# Fitting a nanobody to the loops of an SGNH/GDSL hydrolase

A site built largely from loops presents exposed backbone, charged groups and nonpolar side chains close together. A binder must cover the nonpolar groups while replacing the water it strips from the polar ones. This was the problem posed to a nanobody (VHH) by an SGNH/GDSL hydrolase family protein from Enterobacterales.

Target sequence, possibly one domain of the protein: MEYIHSYLKGGSWFTLGDSITERGWYQPIVAENLGLAHWTNYGIGGTCIAQKNEHDNSAICLRYKTMGEDPDLITIWGGGNDFGFNFGSEGGTEIGDRNDKTSLTFYGAMDLLLTGVIKKYPLARVGFCCYDTRFNCAWS

Starting nanobody: DVQLQASGGGSVQAGGSLRLSCVASQNISDDVRMGWYRQVPGSQRERVALINSRLTDYAGSVEGRFTISRDNAKNSIYLQMNNLKPEDSAVYYCRALAGGVYWGQGTQVTVSS

Here is the predicted structure of the unmutated complex.
């Protein structure tokens, strides 16, 4: 018995990230290869996964809350600015410890982001990539 | 191409119940994401409920009143709608992400106060 399996063809795509995502260079290529019907760009340049300080509302780990409804695919590409230089007087972000639950460290923000996105979009496929080679891409 | 046939709409009084059905024209794997959406004139189509092999998800406005379910042997999904309110009046559509996005024809649900 042959069955039709789930594919992303015709689906909607949310791209969350920083300047690499904001620039919009990869989305047309990926959308063509996967057959996605359209995508919404949630990239904002200069933003980190973690908050740079308690007043930083631009952090990716908070911005997923502003994303719209009913995506079929969500991809999150970040971390470069967290570990990079030259982000104003605050610089990058603290890496923290793997068990952190605060948005003010990279590990805490990663936990909050991934659990939050999965909770908000439980039936969306979620992919995560980080620039740092210590973190591989992950998919839900 | 997959064809989806939605049915089960009708008119009921507030507090009543209806059950919608959506039958697919082909065998669909249970990992296929399917769901119910609704639309009132002048508004965008909104998500009502989603289902795959492991999870269900509901819009907040229907949680606790509506139940989505799936019968793989019949290539069907269902929406049990209980304690209906006038605000639930809409055209209801089923959707499958099955090698593409496919929509069923609408079925009208009318809830009178």
């Amino acid at each position: 018995m042959e069955y039709i399996h789930s594919y992303l063809k015709g689906g909607s795509w949310f791209t969350l990230g920083d300047s690499i995502t904001e620039r919009g260079w990869y989305q047309p290529i990926v959308a063509e290869n996967l057959g996605l019907a359209h995508w919404t760009n949630y990239g904002i340049g200069g933003t980190c996964i973690a908050q740079k300080n308690e007043h930083d509302n631009s952090a990716i780990c908070l911005r997923y809350k502003t994303m719209g409804e009913d995506p079929d695919l969500i991809t999150i590409w970040g971390g470069g600015n967290d570990f990079g230089f030259n982000f104003g007087s605050e610089g990058g972000t603290e890496i923290g410890d793997r068990n952190d639950k605060t948005s003010l460290t990279f590990y805490g923000a990663m936990d909050l982001l991934l659990t939050g996105v999965i909770k908000k979009y439980p039936l969306a496929r979620v992919g995560f990539c980080c620039y740092d080679t210590r973190f591989n891409c992950a998919w839900s | 191409d997959v064809q989806l046939q939605a049915s089960g709409g009708g008119s009921v009084q507030a507090g009543g119940s209806l059950r919608l059905s959506c039958v697919a024209s082909q065998n669909i794997s249970d990992d296929v994401r399917m769901g119910w959406y609704r639309q009132v004139p002048g508004s965008q189509r909104e998500r009502v409920a989603l289902i795959n092999s492991r999870l269900t998800d509901y819009a907040g406005s229907v949680e606790g009143r509506f139940t989505i379910s799936r019968d793989n042997a019949k290539n069907s999904i269902y929406l049990q709608m209980n304690n209906l309110k006038p605000e639930d009046s809409a055209v209801y559509y089923c959707r499958a992400l099955a090698g593409g996005v496919y929509w069923g024809q609408g079925t009208q649900v009318t809830v009178s106060s």

All structures and binding outcomes were computed rather than measured. Numbering runs sequentially along each chain, without an antibody scheme, and residues belong to the binder unless assigned to the target. Each round edited the best design so far, called the parent sequence.

## The CDR loops and the target's N-terminal segment

Round 1 introduced V32N/L55G, which seemed to leave predicted affinity lower. In CDR1, V32 had rested against target H5 and S6, whereas N32 lay against target Y7, and Q26 and N27 lost contacts with target Y3 and I4. In CDR2, glycine removed the leucine side chain that had covered target P122 and L123, although R54 and D57 now met the latter. Either loss could have contributed.

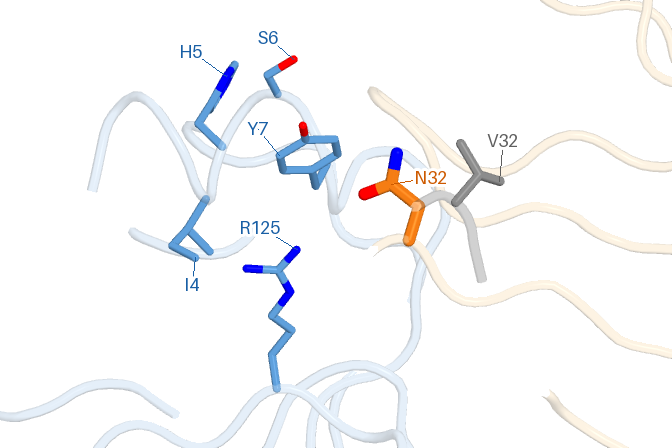
V32N beside target H5, S6 and Y7, with the old side chain gray, the new one orange and target residues blue. Here and below, any dashes link polar atoms that lie close in one sampled model; only those that persist from model to model count as bonds in the text.

After Q26E/S29M/D57Y/G100T in round 2, the binder was predicted to bind far more loosely. In the parent sequence, Q26 had touched target I4, S29 had hydrogen-bonded to target I4 and H5, D57 had met target P122, and G100 had grazed target K9. The variant could not be placed reliably, so no single edit could be blamed.

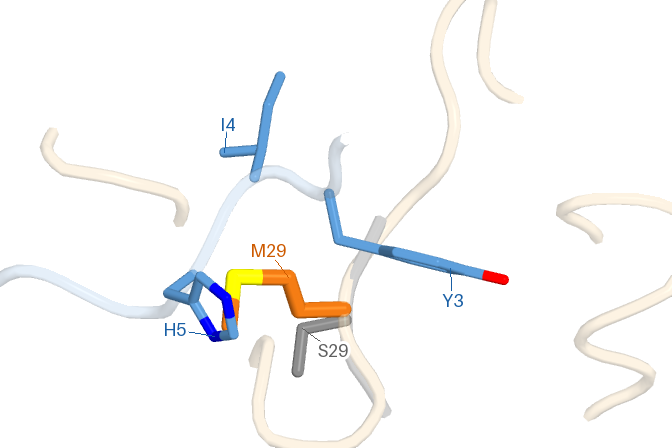
S29M laid onto the parent pose near target Y3, I4 and H5.

Against the parent sequence, the D57N/G99D variant of round 3 lost on predicted affinity. N57 kept the contact with target P122 and added target L123. In CDR3, D99 settled against target I4 and Y7, which glycine had only brushed, and A98 gained a backbone hydrogen bond to target Y7. These added contacts did not explain the decline.

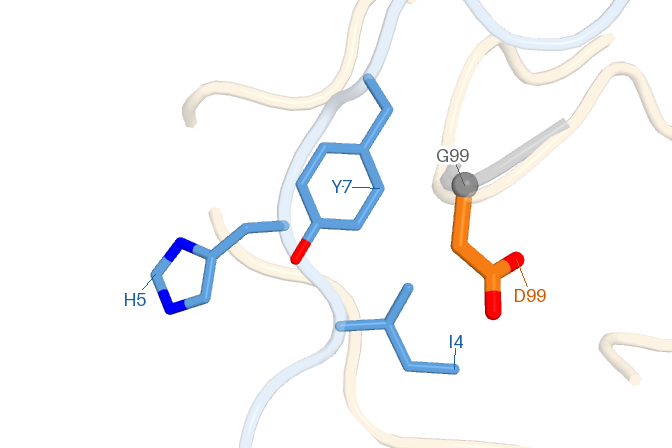
G99D beside target I4, H5 and Y7.

Round 4 tried S29D/D31E/L55F/L97I, which appeared to leave modelled affinity much lower. The edits affected the hydrogen-bonding S29, the peripheral D31, and two leucines: L55 on target P122 and L123, and L97 on target L8 and D72. Phenylalanine and isoleucine preserve leucine's nonpolar character but alter its shape. Without a dependable complex, a poor fit remained only a possibility.

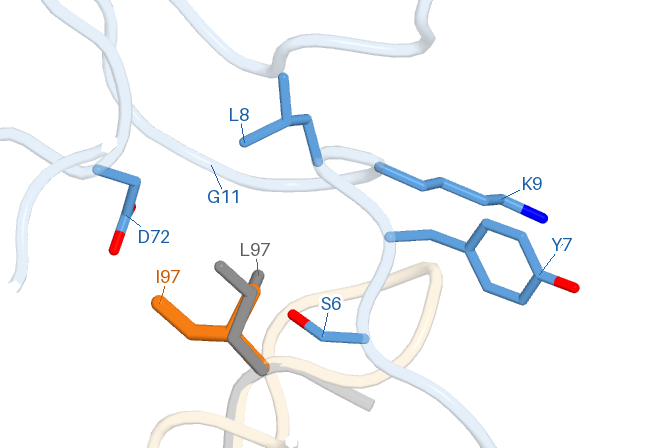
L97I laid onto the parent pose near target L8, G11 and D72.

## The target's aspartates and neighbouring backbone

After R33K/L55G in round 5, the binder was expected to bind more tightly, and both edits were carried forward. R33 had formed a salt bridge with target D72 and a hydrogen bond to the backbone of target L123. K33 bridged both target D70 and D72 and bonded to the backbone of target P71, while N52 and R54 took up the backbone of target L123. G55 again gave up the leucine's packing, and R95 lost its salt bridge to target D72.

Lysine's compact ammonium group may have fitted between the carboxylates better than arginine's broad guanidinium. However, L55G had now accompanied both a loss and a gain, and neither edit was tested alone.

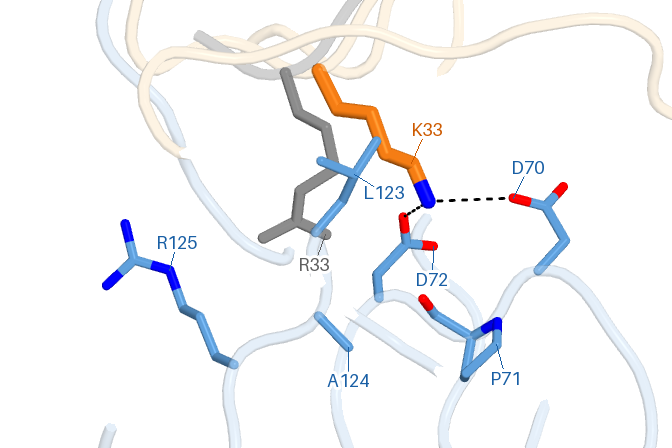
R33K among target D70, P71, D72 and L123.

In round 6, the S29P/V32N/T56M/G100Q variant won on predicted affinity and became the parent sequence. Proline, which has no amide hydrogen, gave up the backbone hydrogen bond between S29 and target I4, and Q100 lost the one between G100 and target K9. Position 32 moved from target H5 and S6 to target Y7, while position 56 stayed marginal.

Elsewhere, D31 also reached target Y7, K33 bonded to the backbone of target D70, and framework R47 paired with that aspartate's side chain. These gains may have outweighed the release of the target's first few residues.

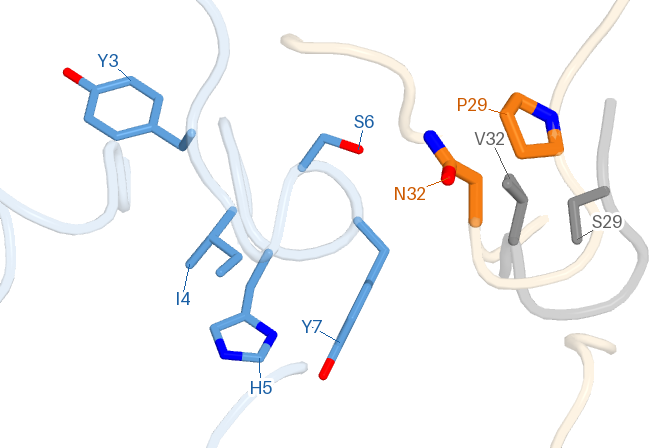
V32N and S29P along target residues Y3 to Y7.

Round 7 brought N32F/G99W, which seemed to leave predicted affinity far lower. N32 had lain against target Y7, and G99 had skimmed target K9 and G10. Two large aromatic groups may have crowded this edge, but no trustworthy structure emerged to show it.

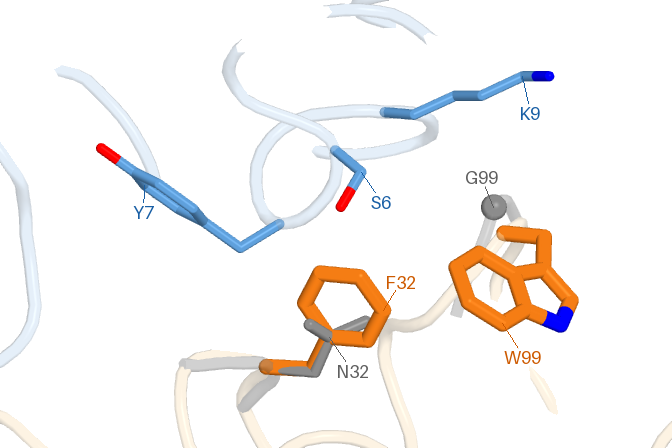
G99W and N32F laid onto the parent pose near target S6, Y7 and K9.

After L50M/R54K in round 8, the binder was predicted to bind more tightly, and both edits were kept. R54 had hydrogen-bonded to target S140 but lay against the like-charged target R125. K54 bonded instead to the backbone of target A124, while M50 made less contact with target L123 than leucine had.

Target D70 lost its salt bridge with R47, gained bridges with K33 and R95, and no longer lay close to the binder's D57. Relief of repulsion in two places was a plausible reason for the gain, though the edits could not be separated.

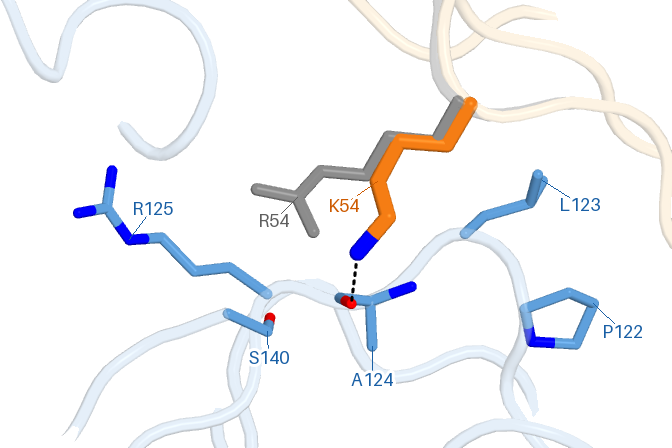
R54K beside target A124, R125 and S140.

## CDR2 and CDR3 on either side of the site

Against this parent sequence, the M50K/M56L variant of round 9 lost heavily on predicted affinity. Both methionines had made only glancing contacts, M50 with target D70 and L123, and M56 with target P122 and L123. No reliable complex was obtained. Lysine might have brought excess positive charge to an aspartate already served by K33 and R95.

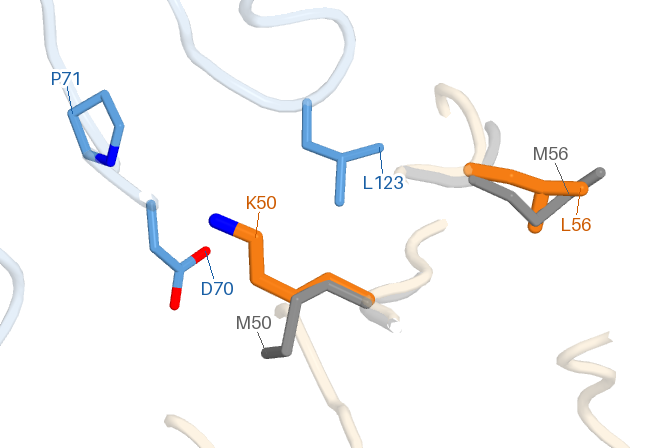
M50K and M56L laid onto the parent pose near target D70, P71 and L123.

Round 10 combined N32P/G55P/D57N/G99M, which appeared to leave computed affinity much lower. N32 had contacted target Y7 and D57 had covered target P122 and L123, while both glycines had hardly reached the target. The variant's placement was uncertain. Adding two prolines and removing two glycines could have restricted the shapes available to all three loops.

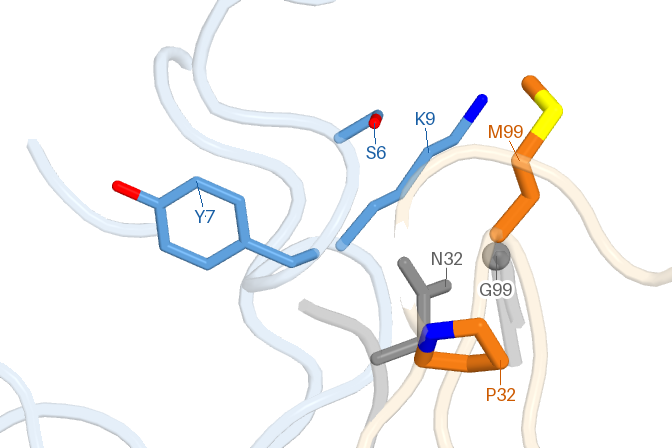
G99M and N32P laid onto the parent pose near target S6, Y7 and K9.

After M56P/G99R in round 11, the binder was expected to bind far more loosely. Neither original residue had made more than light contact, and the variant had no convincing binding geometry. Proline may have distorted CDR2, or arginine may have brought unwelcome bulk and positive charge toward target K9.

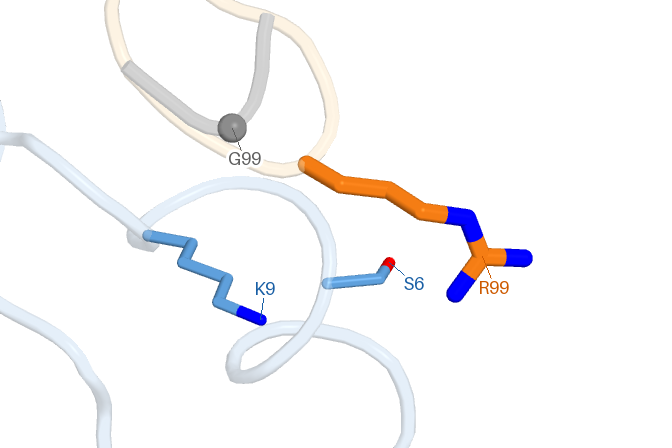
G99R beside target S6 and K9.

Against the parent sequence, the D57K/R95F variant of round 12 lost by a wide margin on predicted affinity. K57 rested on target P122 and L123 as aspartate had. F95, however, lost arginine's salt bridge to target D70 and found no stable partner. K33 and Y37 also lost their bonds to that aspartate, although R47 gained one. The unravelling of this polar network was the likelier explanation.

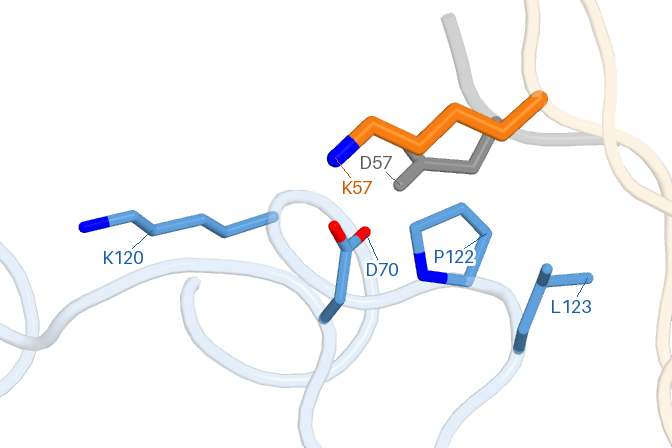
D57K near target D70, K120, P122 and L123.

Round 13 introduced D31W/I51T/D57L/G99Y, which seemed to leave modelled affinity far lower. D31 had leaned on target Y7 and D57 on target P122 and L123, with I51 and G99 at the fringe. The edits removed two negative charges and added two bulky aromatics, but without a credible complex their effects could not be traced.

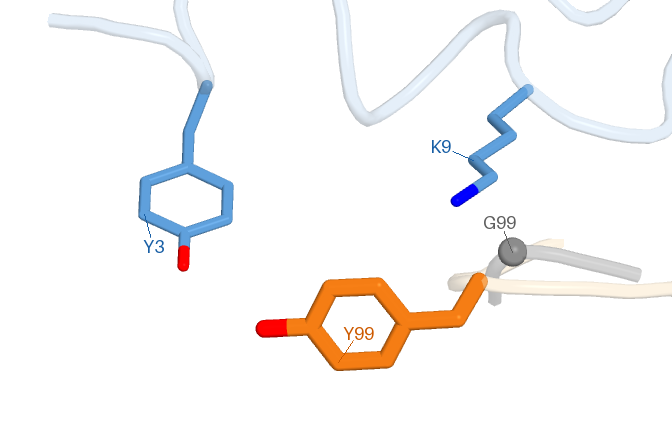
G99Y laid onto the parent pose near target Y3 and K9.

## Polar contacts across the interface

After D31S/N32L/K54P/R95K in round 14, the binder was predicted to bind much more loosely. The edits replaced both residues lying on target Y7, the lysine bonded to target A124, and the arginine paired with target D70. No dependable arrangement emerged. Proline cannot donate the hydrogen bond that K54 had supplied, and K95 may have lacked arginine's reach.

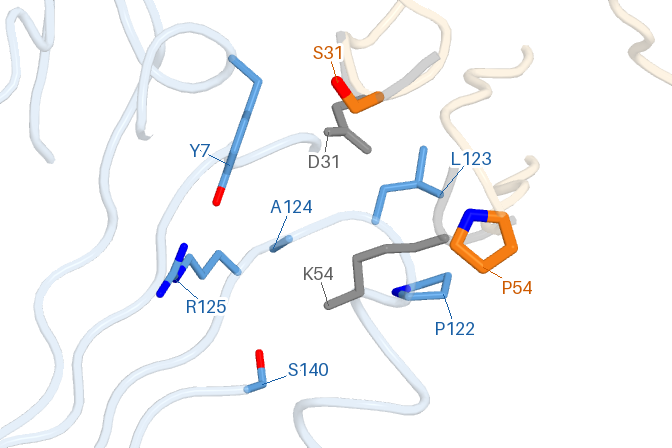
K54P and D31S laid onto the parent pose near target Y7, L123 and A124.

In round 15, the K54F/G99D variant lost heavily to the parent sequence on predicted affinity. F54 gave up the hydrogen bond to target A124 and merely grazed target P122. D99 brushed target S6 and Y7 in place of target K9 and G10.

R95 gained a salt bridge to target D72, but K33 and N52 lost their bonds to the target backbone, D31 left target Y7, and D57 approached the like-charged target D70. The whole interface appeared to have shifted into a poorer fit.

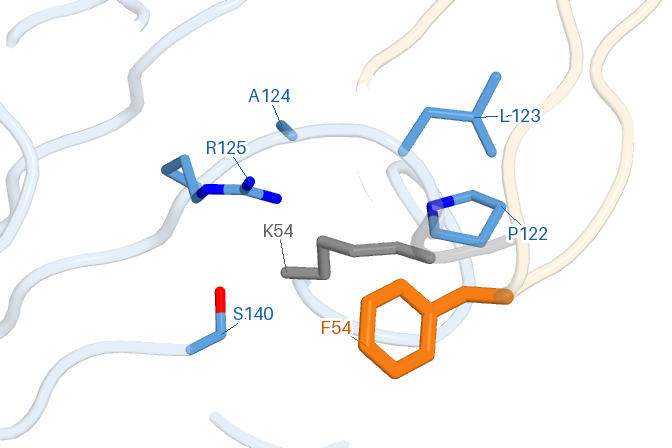
K54F beside target P122, L123, A124 and R125.

Round 16 tried D30V/M56T/D57T/Q100G, which appeared to leave predicted affinity lower. Contacts at positions 30, 56 and 57 were essentially unchanged. G100 recovered its backbone hydrogen bond to target K9, and N32 and G99 gained bonds to target S6. Meanwhile, target D70 lost its backbone bond with K33 and its salt bridge with R95, suggesting that bonds at the edge did not repay losses at the aspartate.

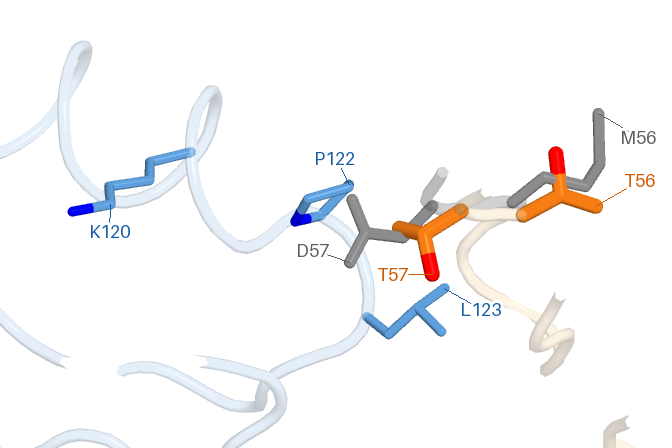
D57T and M56T beside target K120, P122 and L123.

After I51A/N52E/L97F/G99I in round 17, the binder was expected to bind far more weakly. N52 had hydrogen-bonded to the backbone of target L123, and L97 had fitted against target G10, G11 and D72, whereas I51 and G99 were marginal. Glutamate lacks asparagine's side-chain donor, and phenylalanine needs more room than leucine. Either could have mattered, but the variant could not be positioned with confidence.

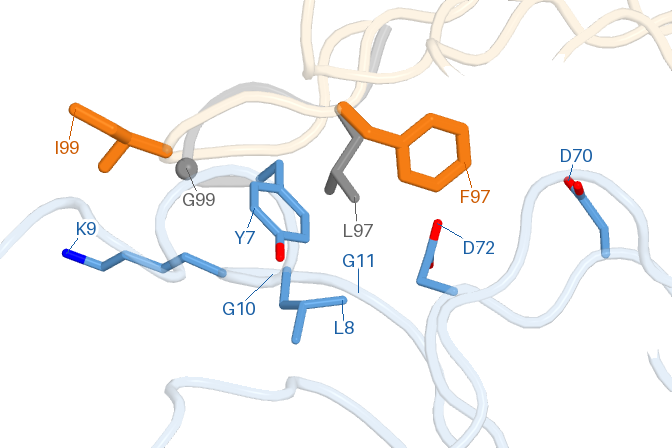
L97F and G99I laid onto the parent pose near target K9, G10, G11 and D72.

Against the parent sequence, the K33Y/R95H variant of round 18 lost greatly on predicted affinity. K33 had paired with target D70 and D72, and R95 with target D70. Tyrosine is neutral and histidine mostly so, which probably deprived the aspartates of their main charged partners, although no reliable complex showed the new contacts.

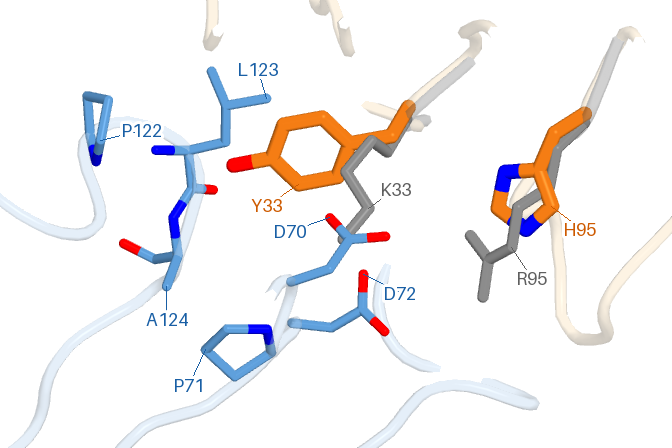
K33Y and R95H laid onto the parent pose near target D70, D72 and L123.

## The interface as a whole

The best design was the product of round 8. It carried S29P/V32N/R33K/L50M/R54K/L55G/T56M/G100Q, had a confidently modelled interface, and was predicted to bind far better than the starting nanobody.

Final sequence: DVQLQASGGGSVQAGGSLRLSCVASQNIPDDNKMGWYRQVPGSQRERVAMINSKGMDYAGSVEGRFTISRDNAKNSIYLQMNNLKPEDSAVYYCRALAGQVYWGQGTQVTVSS

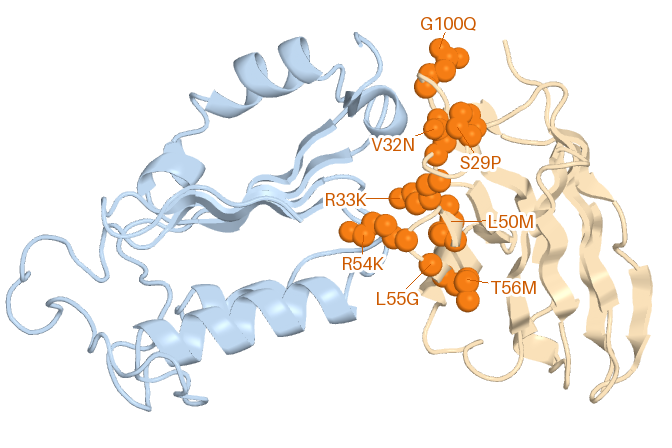
The final complex, with the target pale blue, the binder pale orange and side chains that differ from the start as orange spheres.

The predictions favored a binder organized around target D70 and D72. Lysine at position 33 reached both carboxylates, supported at target D70 by arginine at 95 and the hydrogen bond of Y37, while R47 paired with target E69. Beside this charged centre, they favored hydrogen-bond donors, N52 and K54, for the backbone of target L123 and A124. Modestly sized side chains completed the fit: D31 and N32 on target Y7, D57 on target P122 and L123, and L97 against target G10, G11 and D72.

The predictions disfavored variants that removed positive charge at 33 or 95, or the donors at 52 and 54, and they suggested keeping like charges away from target D70 and R125. Every variant that replaced G99 or D57 also fared worse, always alongside other edits, so retaining both was the cautious choice. Extra contacts along the target's N-terminal segment did not appear worth any weakening of the network around its aspartates.